A phenylalanine on a strand, one residue short of the target's C-terminus, marked this binding site, with a tyrosine, a helix and several loops nearby. The target was a GNAT acetyltransferase domain-containing protein from Psychroflexus, and the binder was a 66-residue helical minibinder. All structures and binding effects described here were computed, and only experiments could confirm them.

Target sequence: MKILPISAKECLPLRQEVLRNGKDFSFCKFKGDTLNNACHLGAFKQQNLVGIVSLFETKLTHFKTASQYQLRGMAISPKFQNHGIGKSLLIAAENWLIKKQIELVWCNARTSALDFYKKQHYQSLGEEFQIEGVGPHFKLYKFL

Starting binder sequence: NLSKSEQAELLLIQFEQAASQGYIRPGQRERWLRRGRTLGASEADLARYDRMLRPVEERAERLARQ

In the starting model, the binder's first and second helices met over that phenylalanine, target F143. The binder's N-terminus lay along target H62 and F63, while the loop between the two helices reached target E94, N95 and I98. Each design below was made from, and compared with, the best one up to that point, called the parent.

## Design 1

L11→V with Q17→F ranked far worse than the starting design. In the first helix, L11 had packed on target F143, and Q17 had lain against target Q123 and hydrogen-bonded to it. Valine has a shorter reach and phenylalanine cannot make that bond, but the variant had no reliable pose to show which mattered.

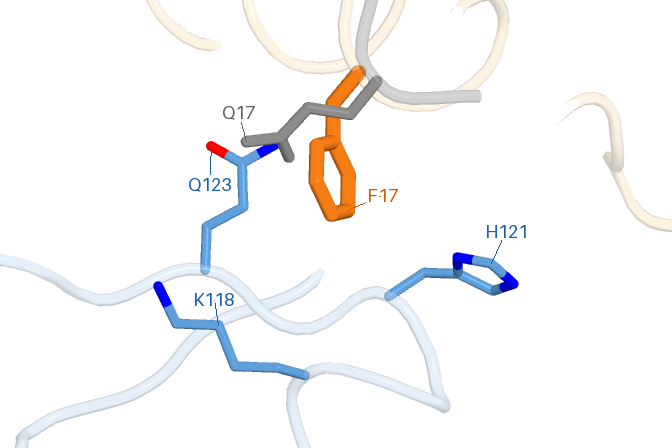
Q17→F beside target K118, H121 and Q123, with the old side chain gray, the new one orange and target residues blue. Only one of the repeated predictions is pictured each time, with dashes for its possible hydrogen bonds; the text follows the consensus of the predictions, so the two can differ.

## Design 2

Q28→I and W32→F together ranked far worse. Both original residues, in the second helix, had hydrogen-bonded to the backbone of target F143, and W32 had also packed on that residue. Neither new side chain could offer such a bond. The binder could not be placed with confidence, and the two effects stayed entangled.

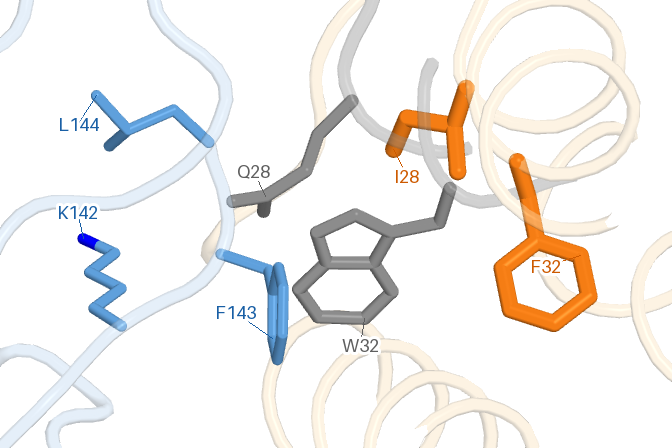
Q28→I and W32→F with target K142, F143 and L144.

## Design 3

The single swap L10→F ranked worse. L10, in the first helix, had packed against the target aromatics F63 and Y141. A rigid ring may have fitted there less easily than a flexible leucine, although the predicted pose was too uncertain to show it.

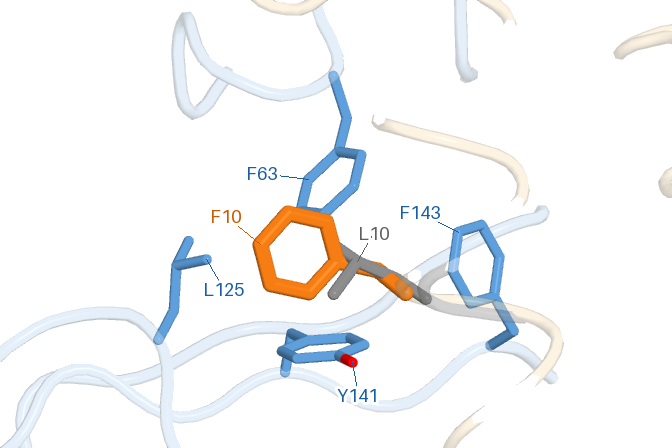
L10→F among target F63, L125, Y141 and F143.

## Design 4

Combining L2→E, R25→Q and R31→E gave a design that ranked far worse. L2 had packed on target H62 and F63, with a backbone-to-backbone hydrogen bond to H62. R25, in the connecting loop, had formed a salt bridge with target E94, bonded to N95 and rested on I98. R31, in the second helix, had packed on target I98 and L144 and bonded to the L144 backbone.

No dependable pose emerged. Losing both positive charges near the target's acidic E94 and C-terminus was one plausible cause, and putting a charge on the F63 ring was another.

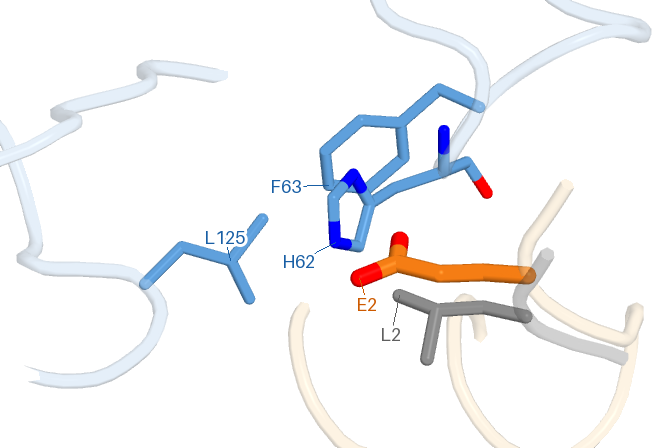
L2→E near target H62, F63 and L125, with the variant laid onto the earlier design's pose.

## Design 5

L11→W, Q17→L and R25→V ranked far worse as a set. The swaps put a much larger side chain where L11 had met target F143, and removed the polar groups that had engaged target Q123, E94 and N95. Crowding or lost polar contacts could have been responsible, but the model did not settle on a binding mode.

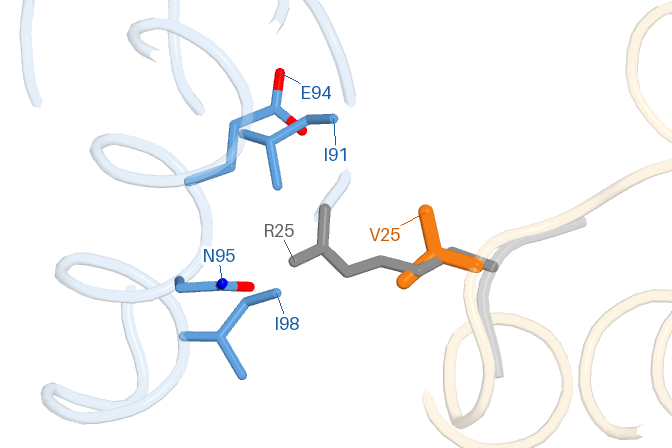
R25→V near target I91, E94, N95 and I98, with the variant laid onto the earlier design's pose.

## Design 6

On its own, R31→F ranked far worse, and its pose was uncertain. Arginine had done two jobs, packing on target I98 and L144 while donating a hydrogen bond to the L144 backbone. Phenylalanine could supply only nonpolar surface, which suggested that the position also needed arginine's reach or its charged tip.

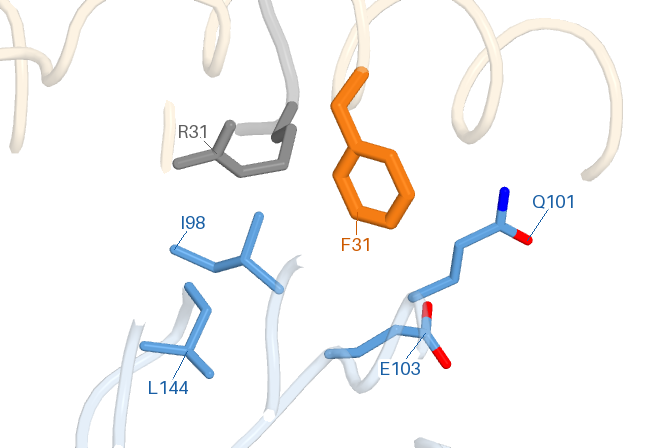
R31→F with target I98, Q101, E103 and L144.

## Design 7

The pair L2→H and W32→I ranked far worse. Histidine was more polar than the leucine that had packed on target H62 and F63. Isoleucine was smaller than the tryptophan on target F143 and could not bond to that residue's backbone. Without a trustworthy pose, neither swap could be singled out.

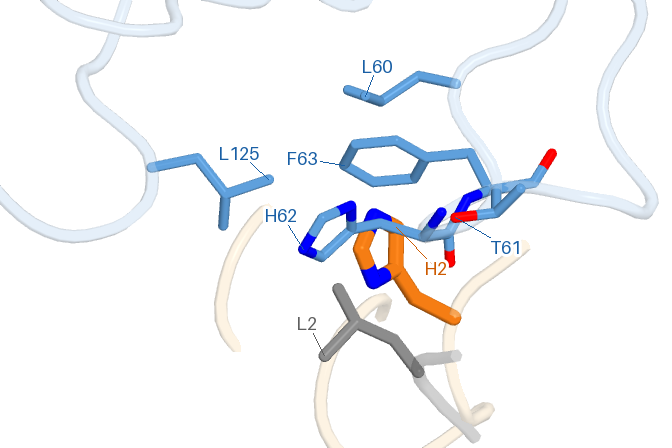
L2→H near target H62, F63 and L125, with the variant laid onto the earlier design's pose.

## Design 8

R35→I ranked better, and this design became the parent. R35, in the second helix, had packed on target A66 and E103 and formed a salt bridge with E103. Isoleucine gave up the salt bridge and the A66 contact, but still packed on E103 and now touched target F143. Extra nonpolar cover for that ring was apparently worth more than the ion pair, perhaps because surface charges are already well served by water.

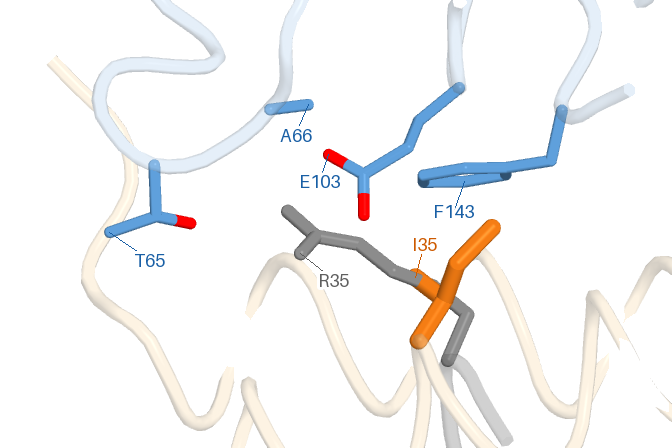
R35→I with target T65, A66, E103 and F143.

## Design 9

With L10→Y, the design ranked worse than its new parent. Tyrosine kept leucine's packing on target F63 and Y141, added target L125, and bonded to Y141 through its own backbone. Binder Q14 gained packing on target Q123 and Y141 and a bond to the H121 backbone, while binder Q17 lost its bond to Q123. These mostly added contacts did not explain the drop, though it agreed with L10→F in disfavoring a ring here.

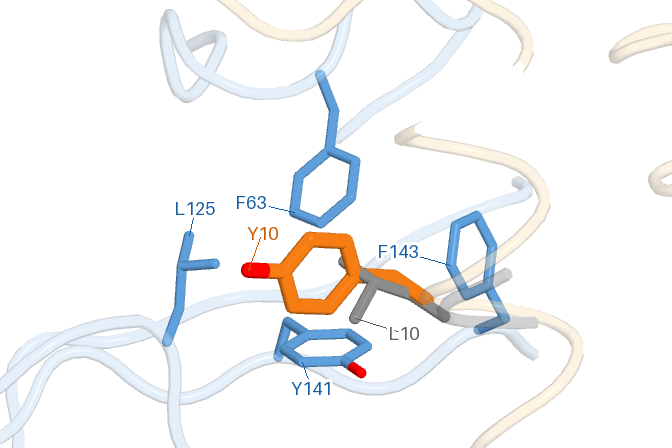
L10→Y among target F63, L125, Y141 and F143.

## Design 10

L10→W plus Q28→G ranked far worse and yielded no convincing pose. Tryptophan put a still larger ring where L10 had met target F63 and Y141. Q28 only grazed target F143 and L144 in this parent, so little direct contact was at stake there, but glycine could have loosened the second helix.

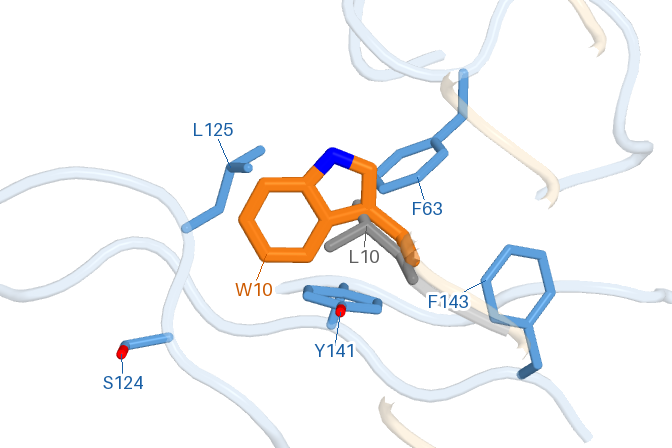
L10→W with target F63, S124, L125, Y141 and F143.

## Design 11

A design carrying L2→F, L10→I and R31→Y ranked far worse. Both leucines had packed on target F63, and R31 had held target I98 and L144. The binder's placement was unresolved. Since a ring at position 31 had been costly by itself, R31→Y was a reasonable suspect, though the other swaps could not be cleared.

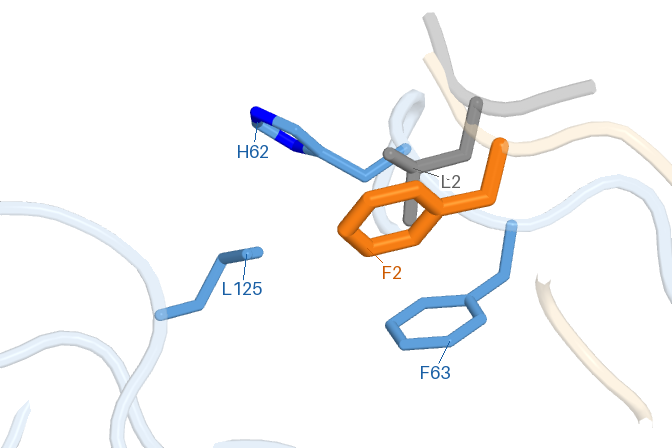
L2→F beside target H62, F63 and L125.

## Design 12

F15→I and E16→D ranked better, and both were carried forward. Neither of these first-helix positions had steady contact with the target, before or after. Elsewhere, binder Q28 gained a hydrogen bond to the backbone of target L144, and binder Y23 stopped packing on target H121. The benefit may have come indirectly, through how the helices sat together, but the contacts offered no clear explanation.

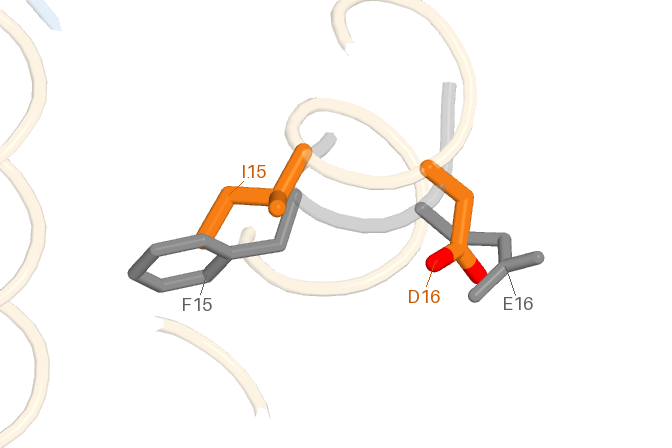
F15→I and E16→D, with no target residue close enough to be drawn.

## Design 13

Together, K4→L, W32→L and A60→N ranked better and formed the next parent. K4, early in the first helix, had made no steady target contact, whereas L4 packed on target T65. L32 kept the packing on target F143 without tryptophan's backbone bond, so that bond was dispensable in this setting. Position 60, in the third helix, stayed out of steady contact.

Binder Q7 gained a hydrogen bond to target T65, and binder L10 gained packing on target L125 and a bond from its backbone to Y141. Binder R25 no longer sat close to the like charge of target K142. In exchange, binder L2 left target F63 and binder Q17 lost its bond to target Q123. The first helix may have seated better, but no single swap could take the credit.

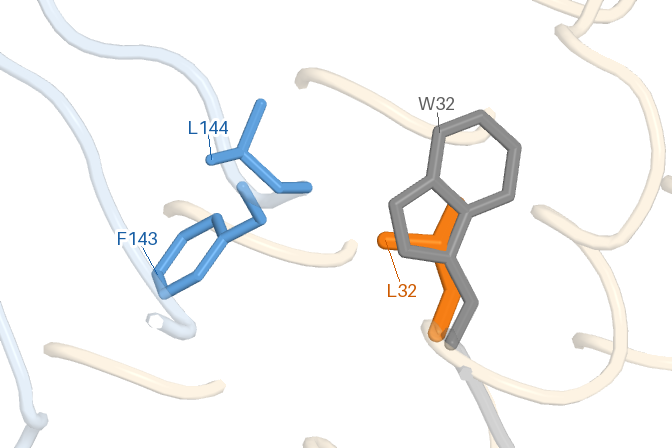
W32→L next to target F143 and L144.

## Design 14

Q7→S, Q14→L and Q28→E ranked far worse, with no credible pose. Q7 had packed on target F63 and bonded to T65. Q14, midway along the first helix, had packed on target Q123, K142 and F143, and both it and Q28 had bonded to the F143 backbone. Serine is short, leucine is nonpolar and glutamate cannot donate a hydrogen bond, so any of these links could have broken.

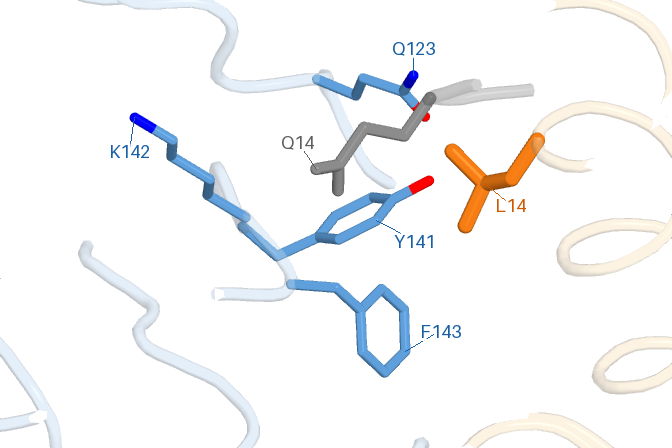
Q14→L with target Q123, Y141, K142 and F143.

## Design 15

Making L11→V and L32→Y at once ranked far worse. Both leucines had packed on target F143. Valine still did, but tyrosine only brushed it. Binder L10 picked up target F143 while losing its packing on L125 and its bond to Y141, and binder Q7 lost its bond to target T65. Binder L2 regained target F63, and binder Q28 bonded to the target L144 backbone. The pattern suggested that a changed fit around F143 had shifted the first helix.

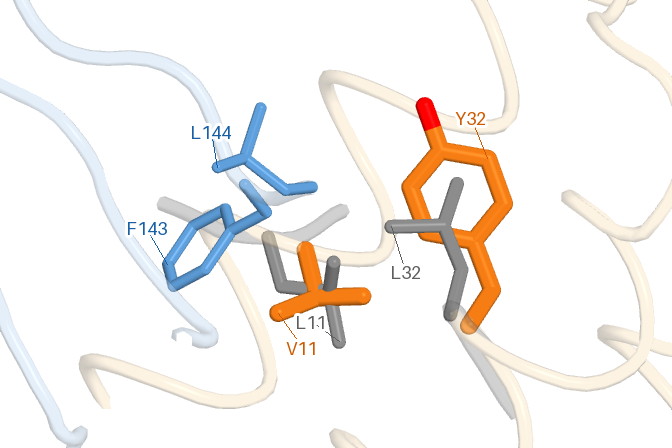
L11→V and L32→Y around target F143 and L144.

## Design 16

R31→H, made alone, ranked far worse. Histidine kept the packing on target L144 and the bond to its backbone, but lost target I98. Binder R25 also turned to the L144 backbone, abandoning its salt bridge with target E94 and its bond to N95. A long, positive side chain at position 31 thus seemed to cover I98 and leave R25 free for the target helix, consistent with the poor showing of designs carrying glutamate, phenylalanine or tyrosine there.

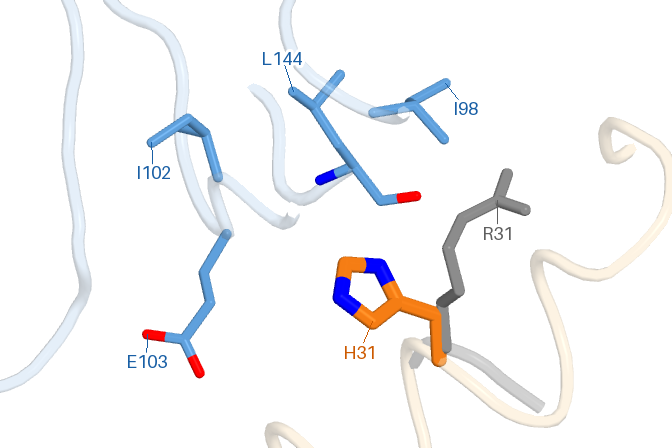
R31→H with target I98, I102, E103 and L144.

## Design 17

The lone swap L11→F ranked far worse. Phenylalanine packed on target F143 as leucine had, and the only contact lost was binder Q14's packing on target Q123. That small change hardly accounted for so large a drop. Taken with the valine and tryptophan designs, it hinted at a space shaped for leucine.

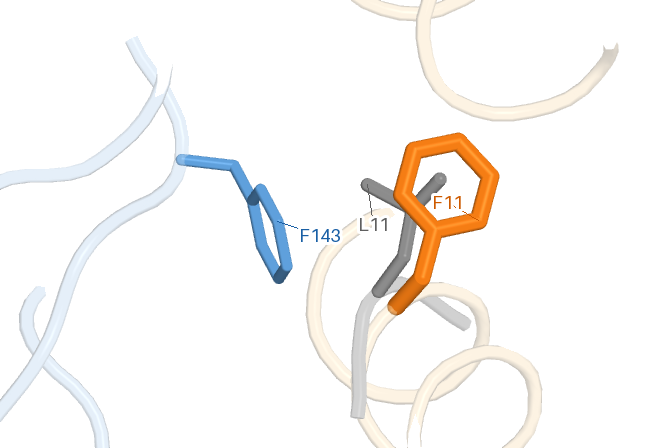
L11→F against target F143.

## Design 18

Q14→H paired with Q21→A ranked far worse. Histidine kept Q14's packing on target Q123, K142 and F143 and its bond to the F143 backbone, and added target Y141. Q21, at the end of the first helix, had bonded to and packed on target H121, which alanine scarcely reached. Binder L10 also lost target L125 and its bond to Y141, and binder L32 came off target F143. Either the missing H121 anchor or a stiffer side chain at position 14 could have unsettled the interface.

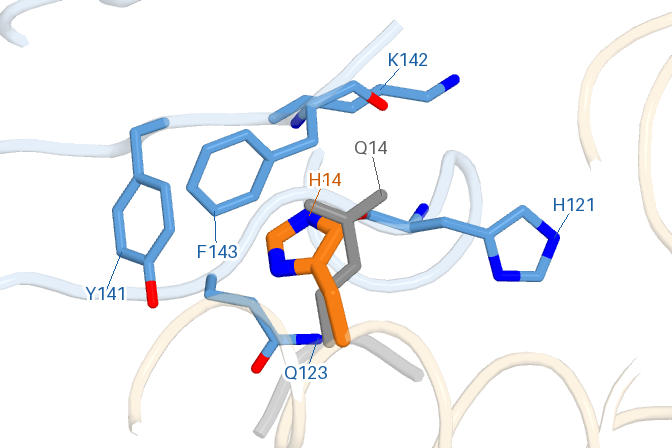
Q14→H with target H121, Q123, Y141, K142 and F143.

## Design 19

L4→F, Q14→L and T38→E produced a design that ranked far worse and could not be positioned reliably. L4 had packed on target T65, and Q14 had bonded to the target F143 backbone, which a leucine side chain cannot do. T38, in the second helix, had lightly touched target E103, so glutamate there risked repulsion. The swaps could not be separated.

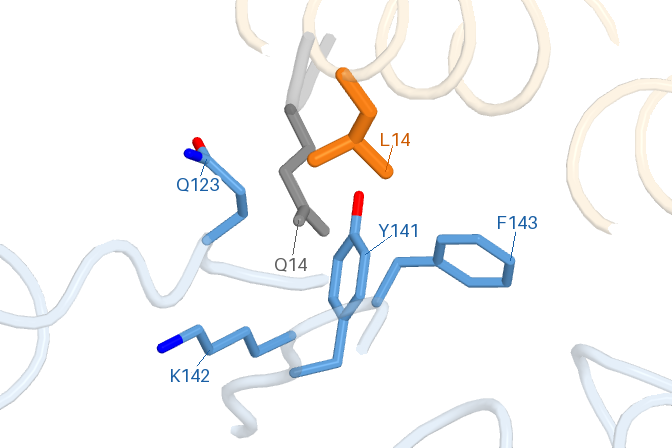
Q14→L beside target Q123, Y141, K142 and F143.

## The final design

Design 13 was the best overall. It carried K4→L, F15→I, E16→D, W32→L, R35→I and A60→N, ranked far better than the starting design, and had a confidently predicted interface.

Final binder sequence: NLSLSEQAELLLIQIDQAASQGYIRPGQRERLLRIGRTLGASEADLARYDRMLRPVEERNERLARQ

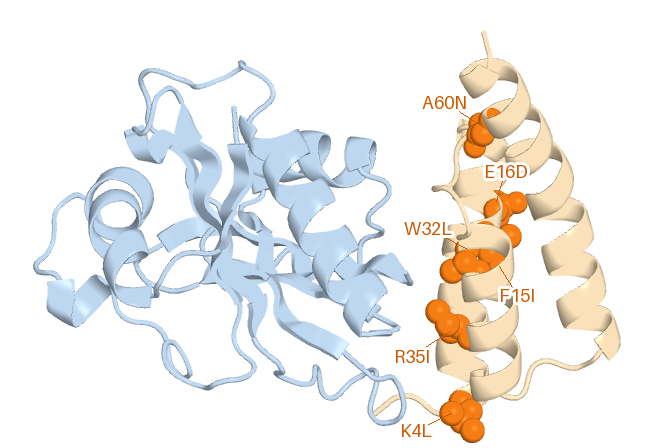
The whole final complex, with the target pale blue, the binder pale orange and the side chains that differ from the start as orange spheres.

## What the target wanted

The predictions favored aliphatic side chains around target F143, supplied by binder L11, L32 and I35, and a leucine at binder position 10 against target F63, L125 and Y141. Isoleucine at 35 was the one improvement traced to a single swap. At the binder's N-terminal end, L2 held target H62, L4 packed on target T65, and Q7 bridged target F63 and T65.

Around this nonpolar center, the models favored long polar side chains. Binder Q14 and Q28 bonded to the target F143 backbone, Q21 bonded to target H121, and Q17 lay on target Q123. Binder R31 spanned target I98 and L144, while R25 engaged target E94 and N95. The evidence was firmest for R31, since the others were only changed alongside further swaps.

The clearest things to avoid, by these predictions, were aromatic rings at binder positions 10, 11 and 31, each of which lowered the ranking on its own. More tentatively, the predictions argued against replacing L2, R25 or the interface glutamines, and against shortening L11 to valine.